Changing a minibinder for a Rhodobacterales oxidoreductase

Our target is an oxidoreductase from Rhodobacterales, possibly a single domain of it: MSLLIVDTLPEALAPDTALAAIDLGAPELRIAFPAFSDGRGFSLASILRRAGYAGRLIASGDLIPDQYRMALRAGFDAVEVSADKAARCNWEGWLARNPLPAQSYQSRLRATA

We start from this minibinder: SEEELKKLKERLKKLSKKEIRKIIREVFKEFGVENEEFFESFFQSILSFLEGEENPSQIDIFADVFEELLNQ

Computed backbone of the complex, before any changes:
Amino acid sequence: MSLLIVDTLPEALAPDTALAAIDLGAPELRIAFPAFSDGRGFSLASILRRAGYAGRLIASGDLIPDQYRMALRAGFDAVEVSADKAARCNWEGWLARNPLPAQSYQSRLRATA
Amino acid sequence: SEEELKKLKERLKKLSKKEIRKIIREVFKEFGVENEEFFESFFQSILSFLEGEENPSQIDIFADVFEELLNQ
């Protein structure tokens, strides 16, 4: 899972978007997080993955570093925040102190085999 | 799975709100989550799940961790 830092957040699916309205053939989808206390984006990600969506899934908006591991568990491939949000929350400093456990675990298993 | 979530729902219904908050604190501690506003939002999501009217949003993500903690 990766962190994307952008000057302007791209358009993203509202977290209450109905599954029937989503193009499951898209190579990537963004889910908007209007506020970090709004958990609906995690629910939509879980719904998409259970429906078989295999594309790249991006959590985009008002996310705090505390939510990085939750986003990974929900099935996201990236977290996308504005440059201002990344600076205010010290996202890059947090990630330097907290490496990706799932990627490290999977890489270790493959190296052992 | 729907079966795992049904079992988890029944186990959580037997707990007081205080006990549920404690379990959520332990889950959040494991993942390094300290934000109180997010904690309260997650707690309300759990209460809605137990009332049977909402999608099992964030709890589904952590179902295995909740079960592990409940088995202590």
């Amino acid at each position: 899972m990766s962190l994307l830092i952008v000057d302007t957040l791209p358009e993203a699916l509202a977290p209450d978007t109905a599954l029937a309205a989503i193009d499951l053939g898209a190579p990537e989808l963004r889910i908007a997080f209007p506020a970090f206390s709004d958990g609906r984006g995690f629910s939509l990600a879980s719904i998409l993955r259970r429906a078989g969506y295999a594309g790249r899934l991006i959590a985009s908006g008002d996310l705090i570093p505390d939510q990085y591991r939750m986003a990974l568990r929900a099935g996201f491939d990236a977290v996308e925040v504005s440059a201002d949000k990344a600076a205010r929350c010290n996202w890059e400093g947090w990630l330097a102190r907290n490496p990706l456990p799932a990627q490290s675990y999977q890489s270790r298993l493959r190296a052992t085999a | 799975s729907e079966e795992e979530l049904k079992k988890l729902k029944e186990r959580l219904k037997k707990l007081s709100k205080k006990e549920i908050r404690k379990i959520i604190r332990e889950v959040f501690k494991e993942f390094g989550v300290e934000n109180e506003e997010f904690f309260e939002s997650f707690f309300q999501s759990i209460l809605s799940f137990l009332e049977g009217e909402e999608n099992p949003s964030q709890i589904d993500i952590f179902a295995d961790v909740f079960e592990e903690l409940l088995n202590q």

The structures and effects we discuss come from computer predictions and may not reflect real binding.

We begin with F38S, and this variant probably binds the target worse. Phe38, in the binder's third helix, rests against the target's Phe36 and Met70. With serine there, no reliable pose emerges. The likely reason is that a small polar side chain cannot replace a ring in that hydrophobic patch. We keep the starting design.

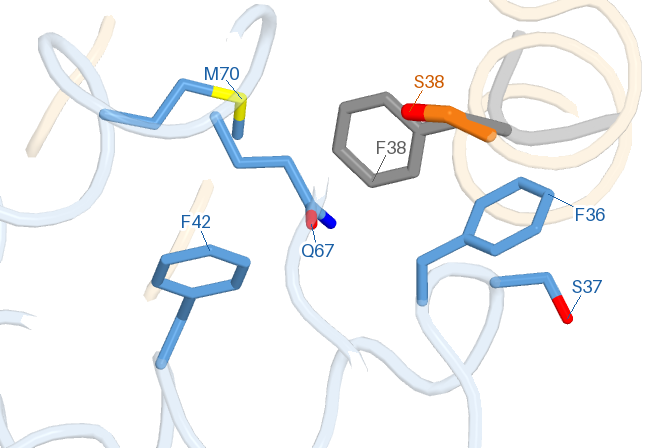
F38S, overlaid on the earlier pose near the target's Phe36 and Met70, with the old side chain gray, the new one orange and target residues blue. Throughout, dashed lines are the polar contacts of just the one model drawn; the discussion ignores those that don't recur across predictions.

For S41E, in the same helix, predicted binding is essentially unchanged. The binder's Ser41 touches the target's Ser37 and hydrogen bonds to its backbone. The glutamate variant cannot be placed with confidence, so we cannot say what becomes of that bond, and serine stays.

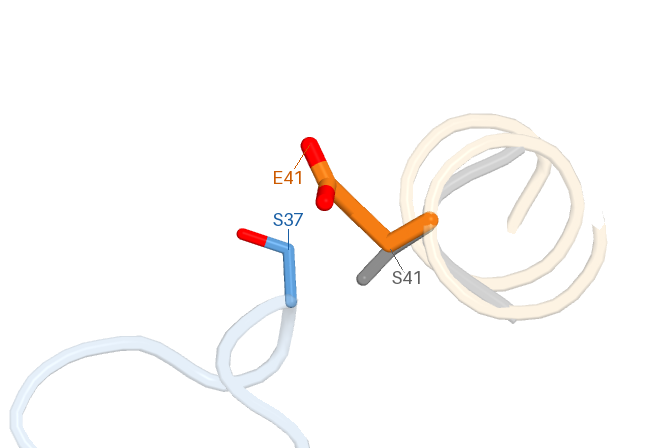
S41E, overlaid on the earlier pose beside the target's Ser37.

After E34R, the expected affinity is about the same. Glu34, in a binder loop, hydrogen bonds to the target's Asp66 through its own backbone. Such a bond needs no particular side chain, which may be why reversing the charge matters little. The new pose is uncertain, though, and we keep glutamate.

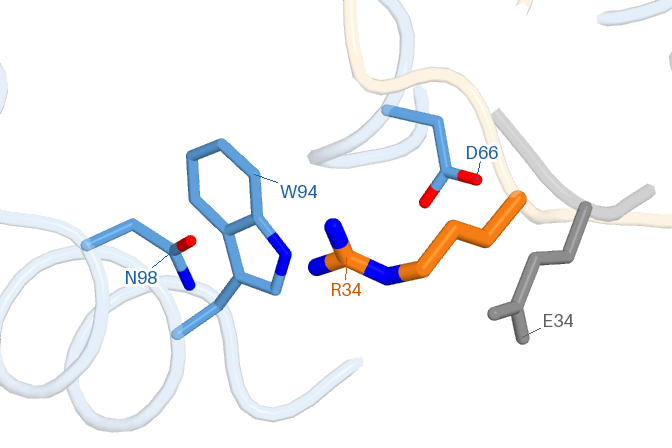
E34R with the target's Asp66, Trp94 and Asn98.

Next door, N35S leaves the modelled interaction largely undisturbed. The binder's Asn35 lies against the target's Phe36 and Ile64. Serine gives up those contacts and makes a backbone hydrogen bond to Asp66. It looks like an even trade, and we do not carry it forward.

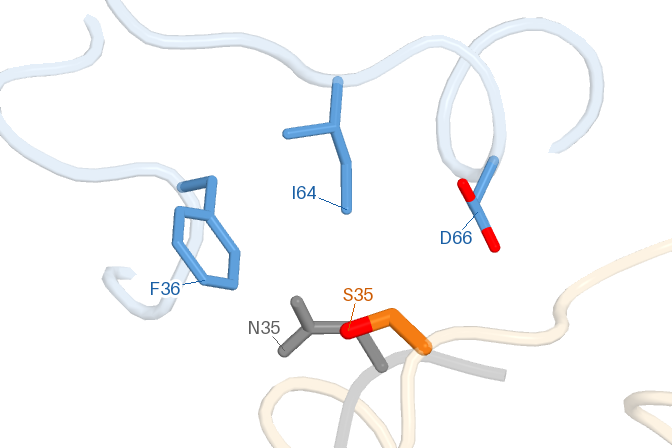
N35S with the target's Phe36, Ile64 and Asp66.

The N35D variant probably binds about as well as the best design so far. Aspartate, nearly the same shape as asparagine, still touches the target's Phe36 but loses Ile64. This loop position seems to accept several small polar residues, even a charged one. Asn35 remains.

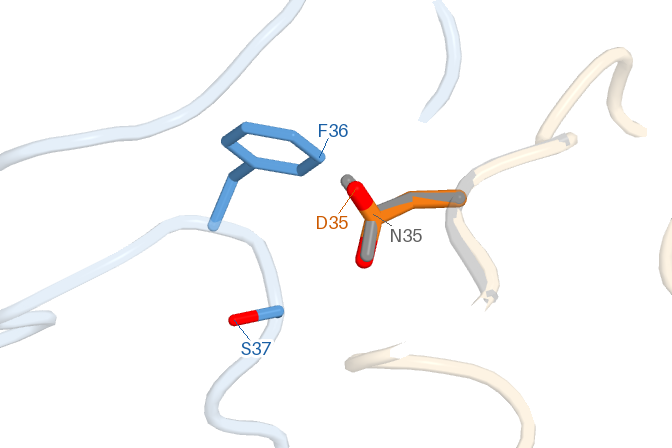
N35D near the target's Phe36 and Ser37, with the old binder overlaid on the new pose.

With F62Y, in the binder's fourth helix, the prediction is more or less unchanged. Tyrosine lies against the target's Met70 and Arg73, as phenylalanine does, while the binder's Asp60 loses its hydrogen bond to the target's Ser46. The shared ring presumably does the work, and we stay with Phe62.

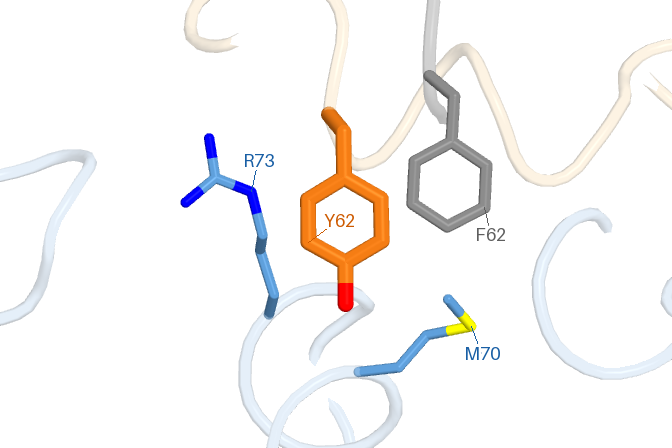
F62Y with the target's Met70 and Arg73.

After Q58G, the predicted affinity is higher. Gln58, in the loop before the binder's fourth helix, leans on the target's Gly39. Glycine instead makes a backbone hydrogen bond to Ser43, and the binder's Asp60 switches its hydrogen bond from Ser46 to Ser43 as well. Removing the side chain may let the loop settle against this target helix. This becomes the best design so far.

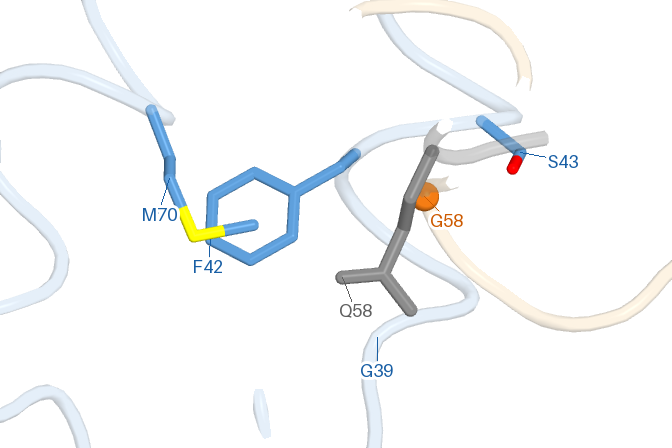
Q58G with the target's Gly39, Phe42, Ser43 and Met70.

Thanks to G32R, the modelled interaction is greatly reinforced. Gly32, in the loop after the binder's second helix, only grazes the target's Asp66 and Arg69. The new arginine lies against Arg69, putting two positive charges close together. You might expect repulsion, but arginines can stack their flat ends, and the added contact may outweigh the cost. That hardly explains so large a gain, but we carry Arg32 forward.

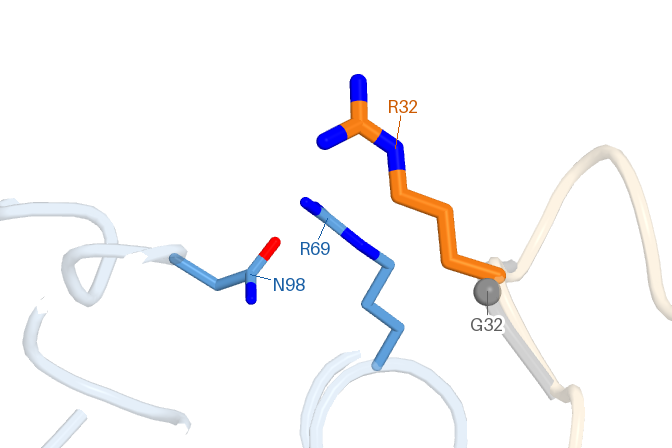
G32R with the target's Arg69 and Asn98.

The R32F variant probably binds far worse. We give up the binder arginine's contact with the target's Arg69, and the phenylalanine version has no dependable pose. Filling the space with a flat group is apparently not enough, and arginine's reach or polarity may matter. Arg32 stays.

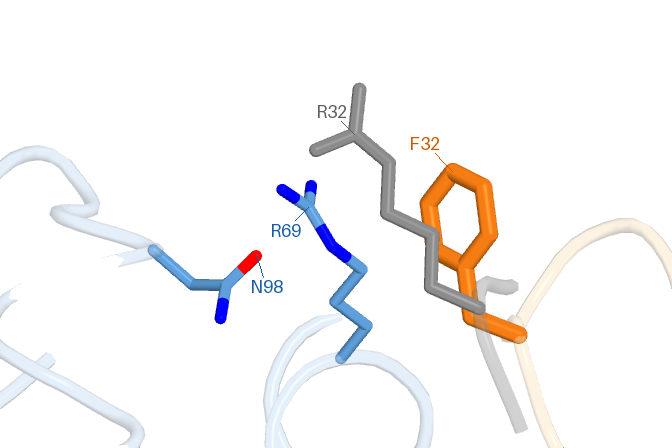
R32F with the target's Arg69 and Asn98.

For F28M, predicted binding is weakened relative to the best design so far. Neither residue at this position in the binder's second helix touches the target consistently, and the binder's Phe31 actually gains a contact with the target's Met70. The contacts do not explain the loss, though Phe28 may support the binder's own fold. We keep it.

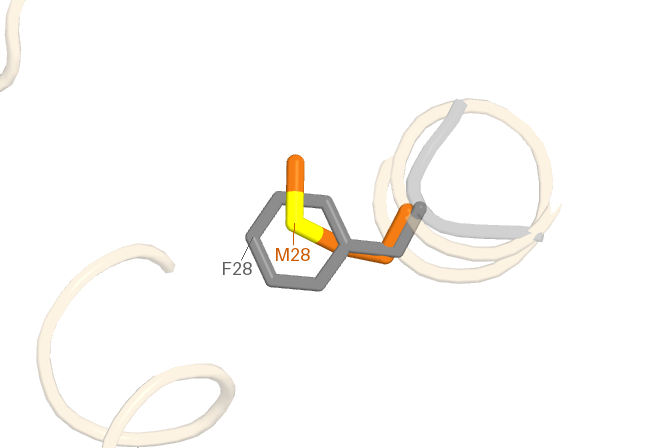
F28M, with no target residue close enough to be drawn.

After G58F, the expected affinity is lower. In the best design so far, Gly58 just brushes the target's Gly39 and Ser43, whereas phenylalanine spreads over Ser37, Asp38, Gly39 and Phe42. The binder's Phe31 and Ser57 gain contacts too. But its Ile61 trades a backbone hydrogen bond to the target's Arg73 for simple packing, and its Phe62 loses touch with that arginine. Bulk here seems to disturb the neighbouring helix, so we keep glycine.

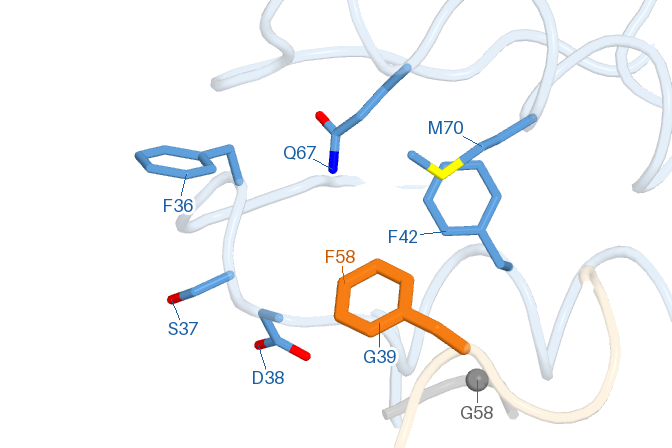
G58F with target residues including Ser37, Asp38, Gly39 and Phe42.

The change F31M undermines the modelled interaction. Phe31, in the binder's second helix, sits against the target's Arg69 and Arg73. Methionine keeps both contacts and adds Met70, and the binder's Ser41 regains its hydrogen bond to the backbone of the target's Ser37. Still, a flexible chain may suit those arginines less well than a phenyl ring does. Phe31 stays.

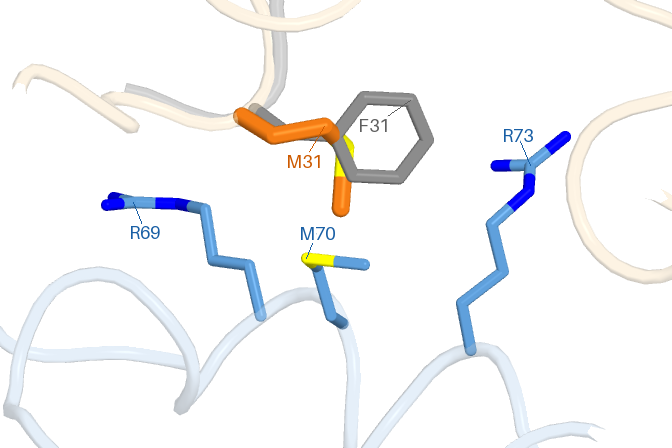
F31M with the target's Arg69, Met70 and Arg73.

The F38N variant probably binds much more weakly. By this step, the binder's Phe38 nestles among the target's Phe36, Ile64, Gln67 and Met70. Asparagine leaves us without a trustworthy pose. As with serine, a polar group appears to be a poor substitute in this mostly greasy pocket, and we drop the change.

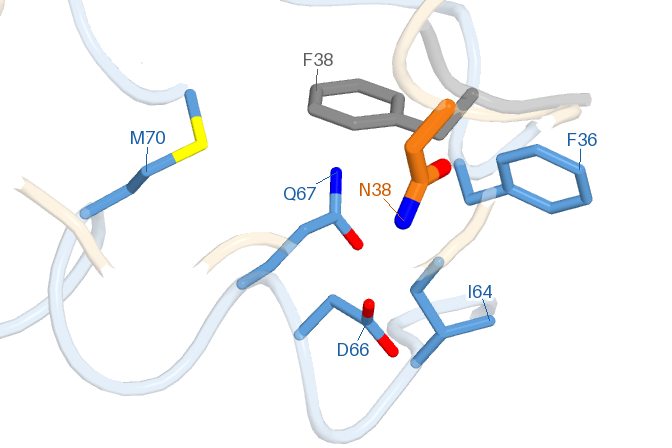
F38N, overlaid on the earlier pose among the target's Phe36, Ile64, Gln67 and Met70.

With D60E, the prediction is for weaker binding. At the start of the binder's fourth helix, aspartate and glutamate both touch the target's Ser43 and hydrogen bond to it, and the Ser41 bond to the target's Ser37 reappears in the variant. Nothing there accounts for the decline, although a longer side chain may cost more to hold in place. We retain Asp60.

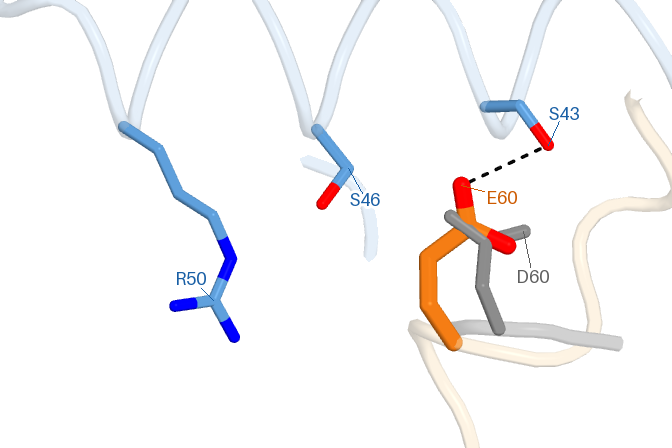
D60E with the target's Ser43, Ser46 and Arg50.

After S45R, the computed affinity rises. Ser45, in the binder's third helix, has no lasting contact with the target. Arginine is long enough to hydrogen bond to the backbone of the target's Ser37, and the binder's Ser57 gains a bond to the backbone of Gly39. Those two links plausibly explain the gain, and this is now the best design so far.

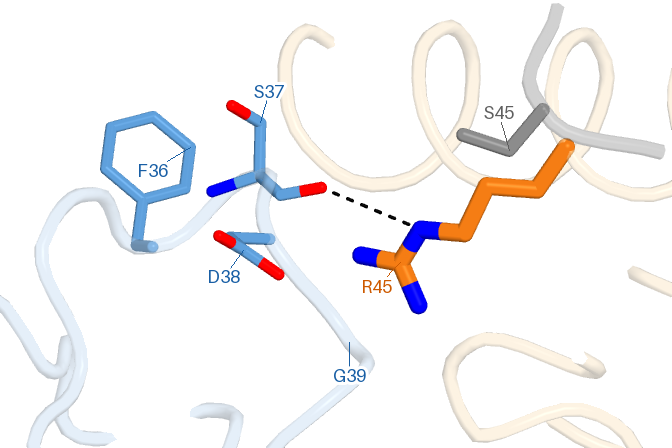
S45R with the target's Phe36, Ser37, Asp38 and Gly39.

The change F31W severely undermines the predicted interaction. Tryptophan touches the target's Arg69 and Arg73, as phenylalanine does, and adds Met70. Methionine also made that extra contact and also fared worse. The contacts alone do not tell us why, but the site may want phenylalanine's particular size and shape. We keep Phe31.

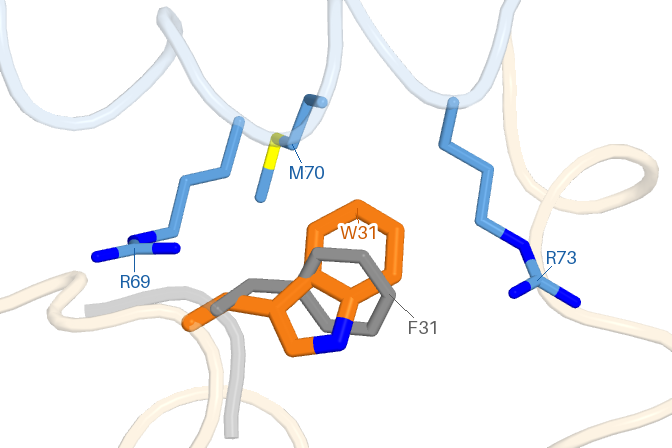
F31W with the target's Arg69, Met70 and Arg73.

The F38K variant probably binds far less well. It removes the binder's ring from among the target's Phe36, Ile64, Gln67 and Met70, and no clear pose results. Lysine has length, but its charge would presumably be costly to bury there. Phe38 stays.

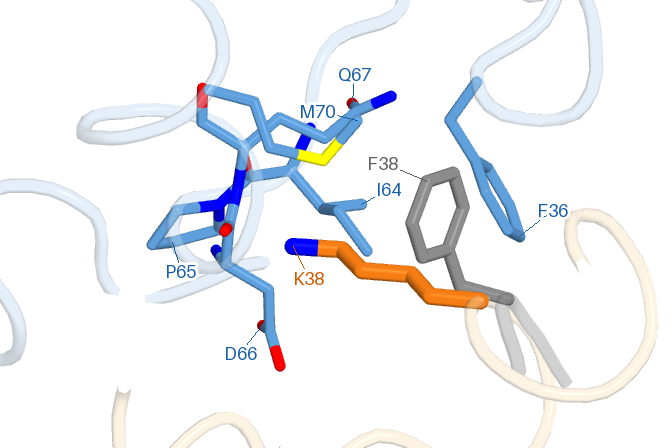
F38K, overlaid on the earlier pose among the target's Phe36, Ile64, Gln67 and Met70.

That leaves our best design overall, which carries Q58G, G32R and S45R and is predicted to bind far better than the start: SEEELKKLKERLKKLSKKEIRKIIREVFKEFRVENEEFFESFFQRILSFLEGEENPSGIDIFADVFEELLNQ

Its interface is modelled with confidence. Here the binder's Arg32 also touches the target's Trp94, and its Gly58 backbone hydrogen bonds to both Gly39 and Ser43.

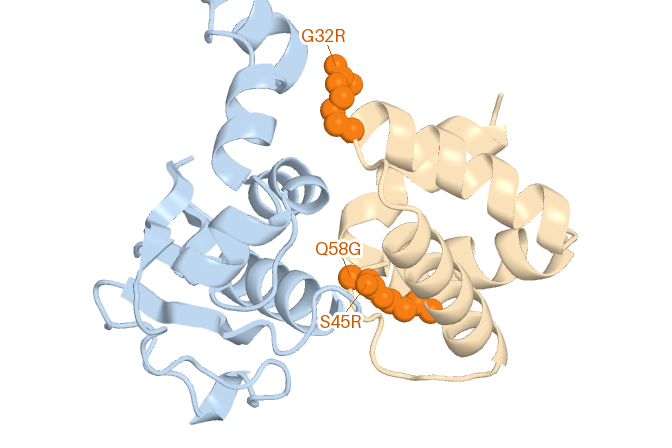
The whole final complex, with the target pale blue, the binder pale orange and the side chains that differ from the start as orange spheres.

So what does this target want from a binder? The predictions favor phenylalanine at binder position 38, in the pocket by the target's Phe36 and Met70, and at 31, against Arg69 and Arg73. They favor arginine at 32, despite the like charge of the target's Arg69, and at 45, where it reaches the backbone of Ser37. Beside the target's Gly39 and Ser43, they prefer glycine at 58 and aspartate at 60. Position 62 takes phenylalanine or tyrosine, and 35 tolerates small polar residues. The binder's Ile61, against Phe42, Met70 and Ala74, and its Asp64, in a salt bridge with Arg73, also contribute contacts, though we never vary them.

The predictions argue against polar or charged residues at 38, methionine or tryptophan at 31, phenylalanine at 32, bulk at 58 and glutamate at 60. They also favor keeping Phe28, even without a steady target contact. Throughout, touching more of the target is no guarantee of better predicted binding.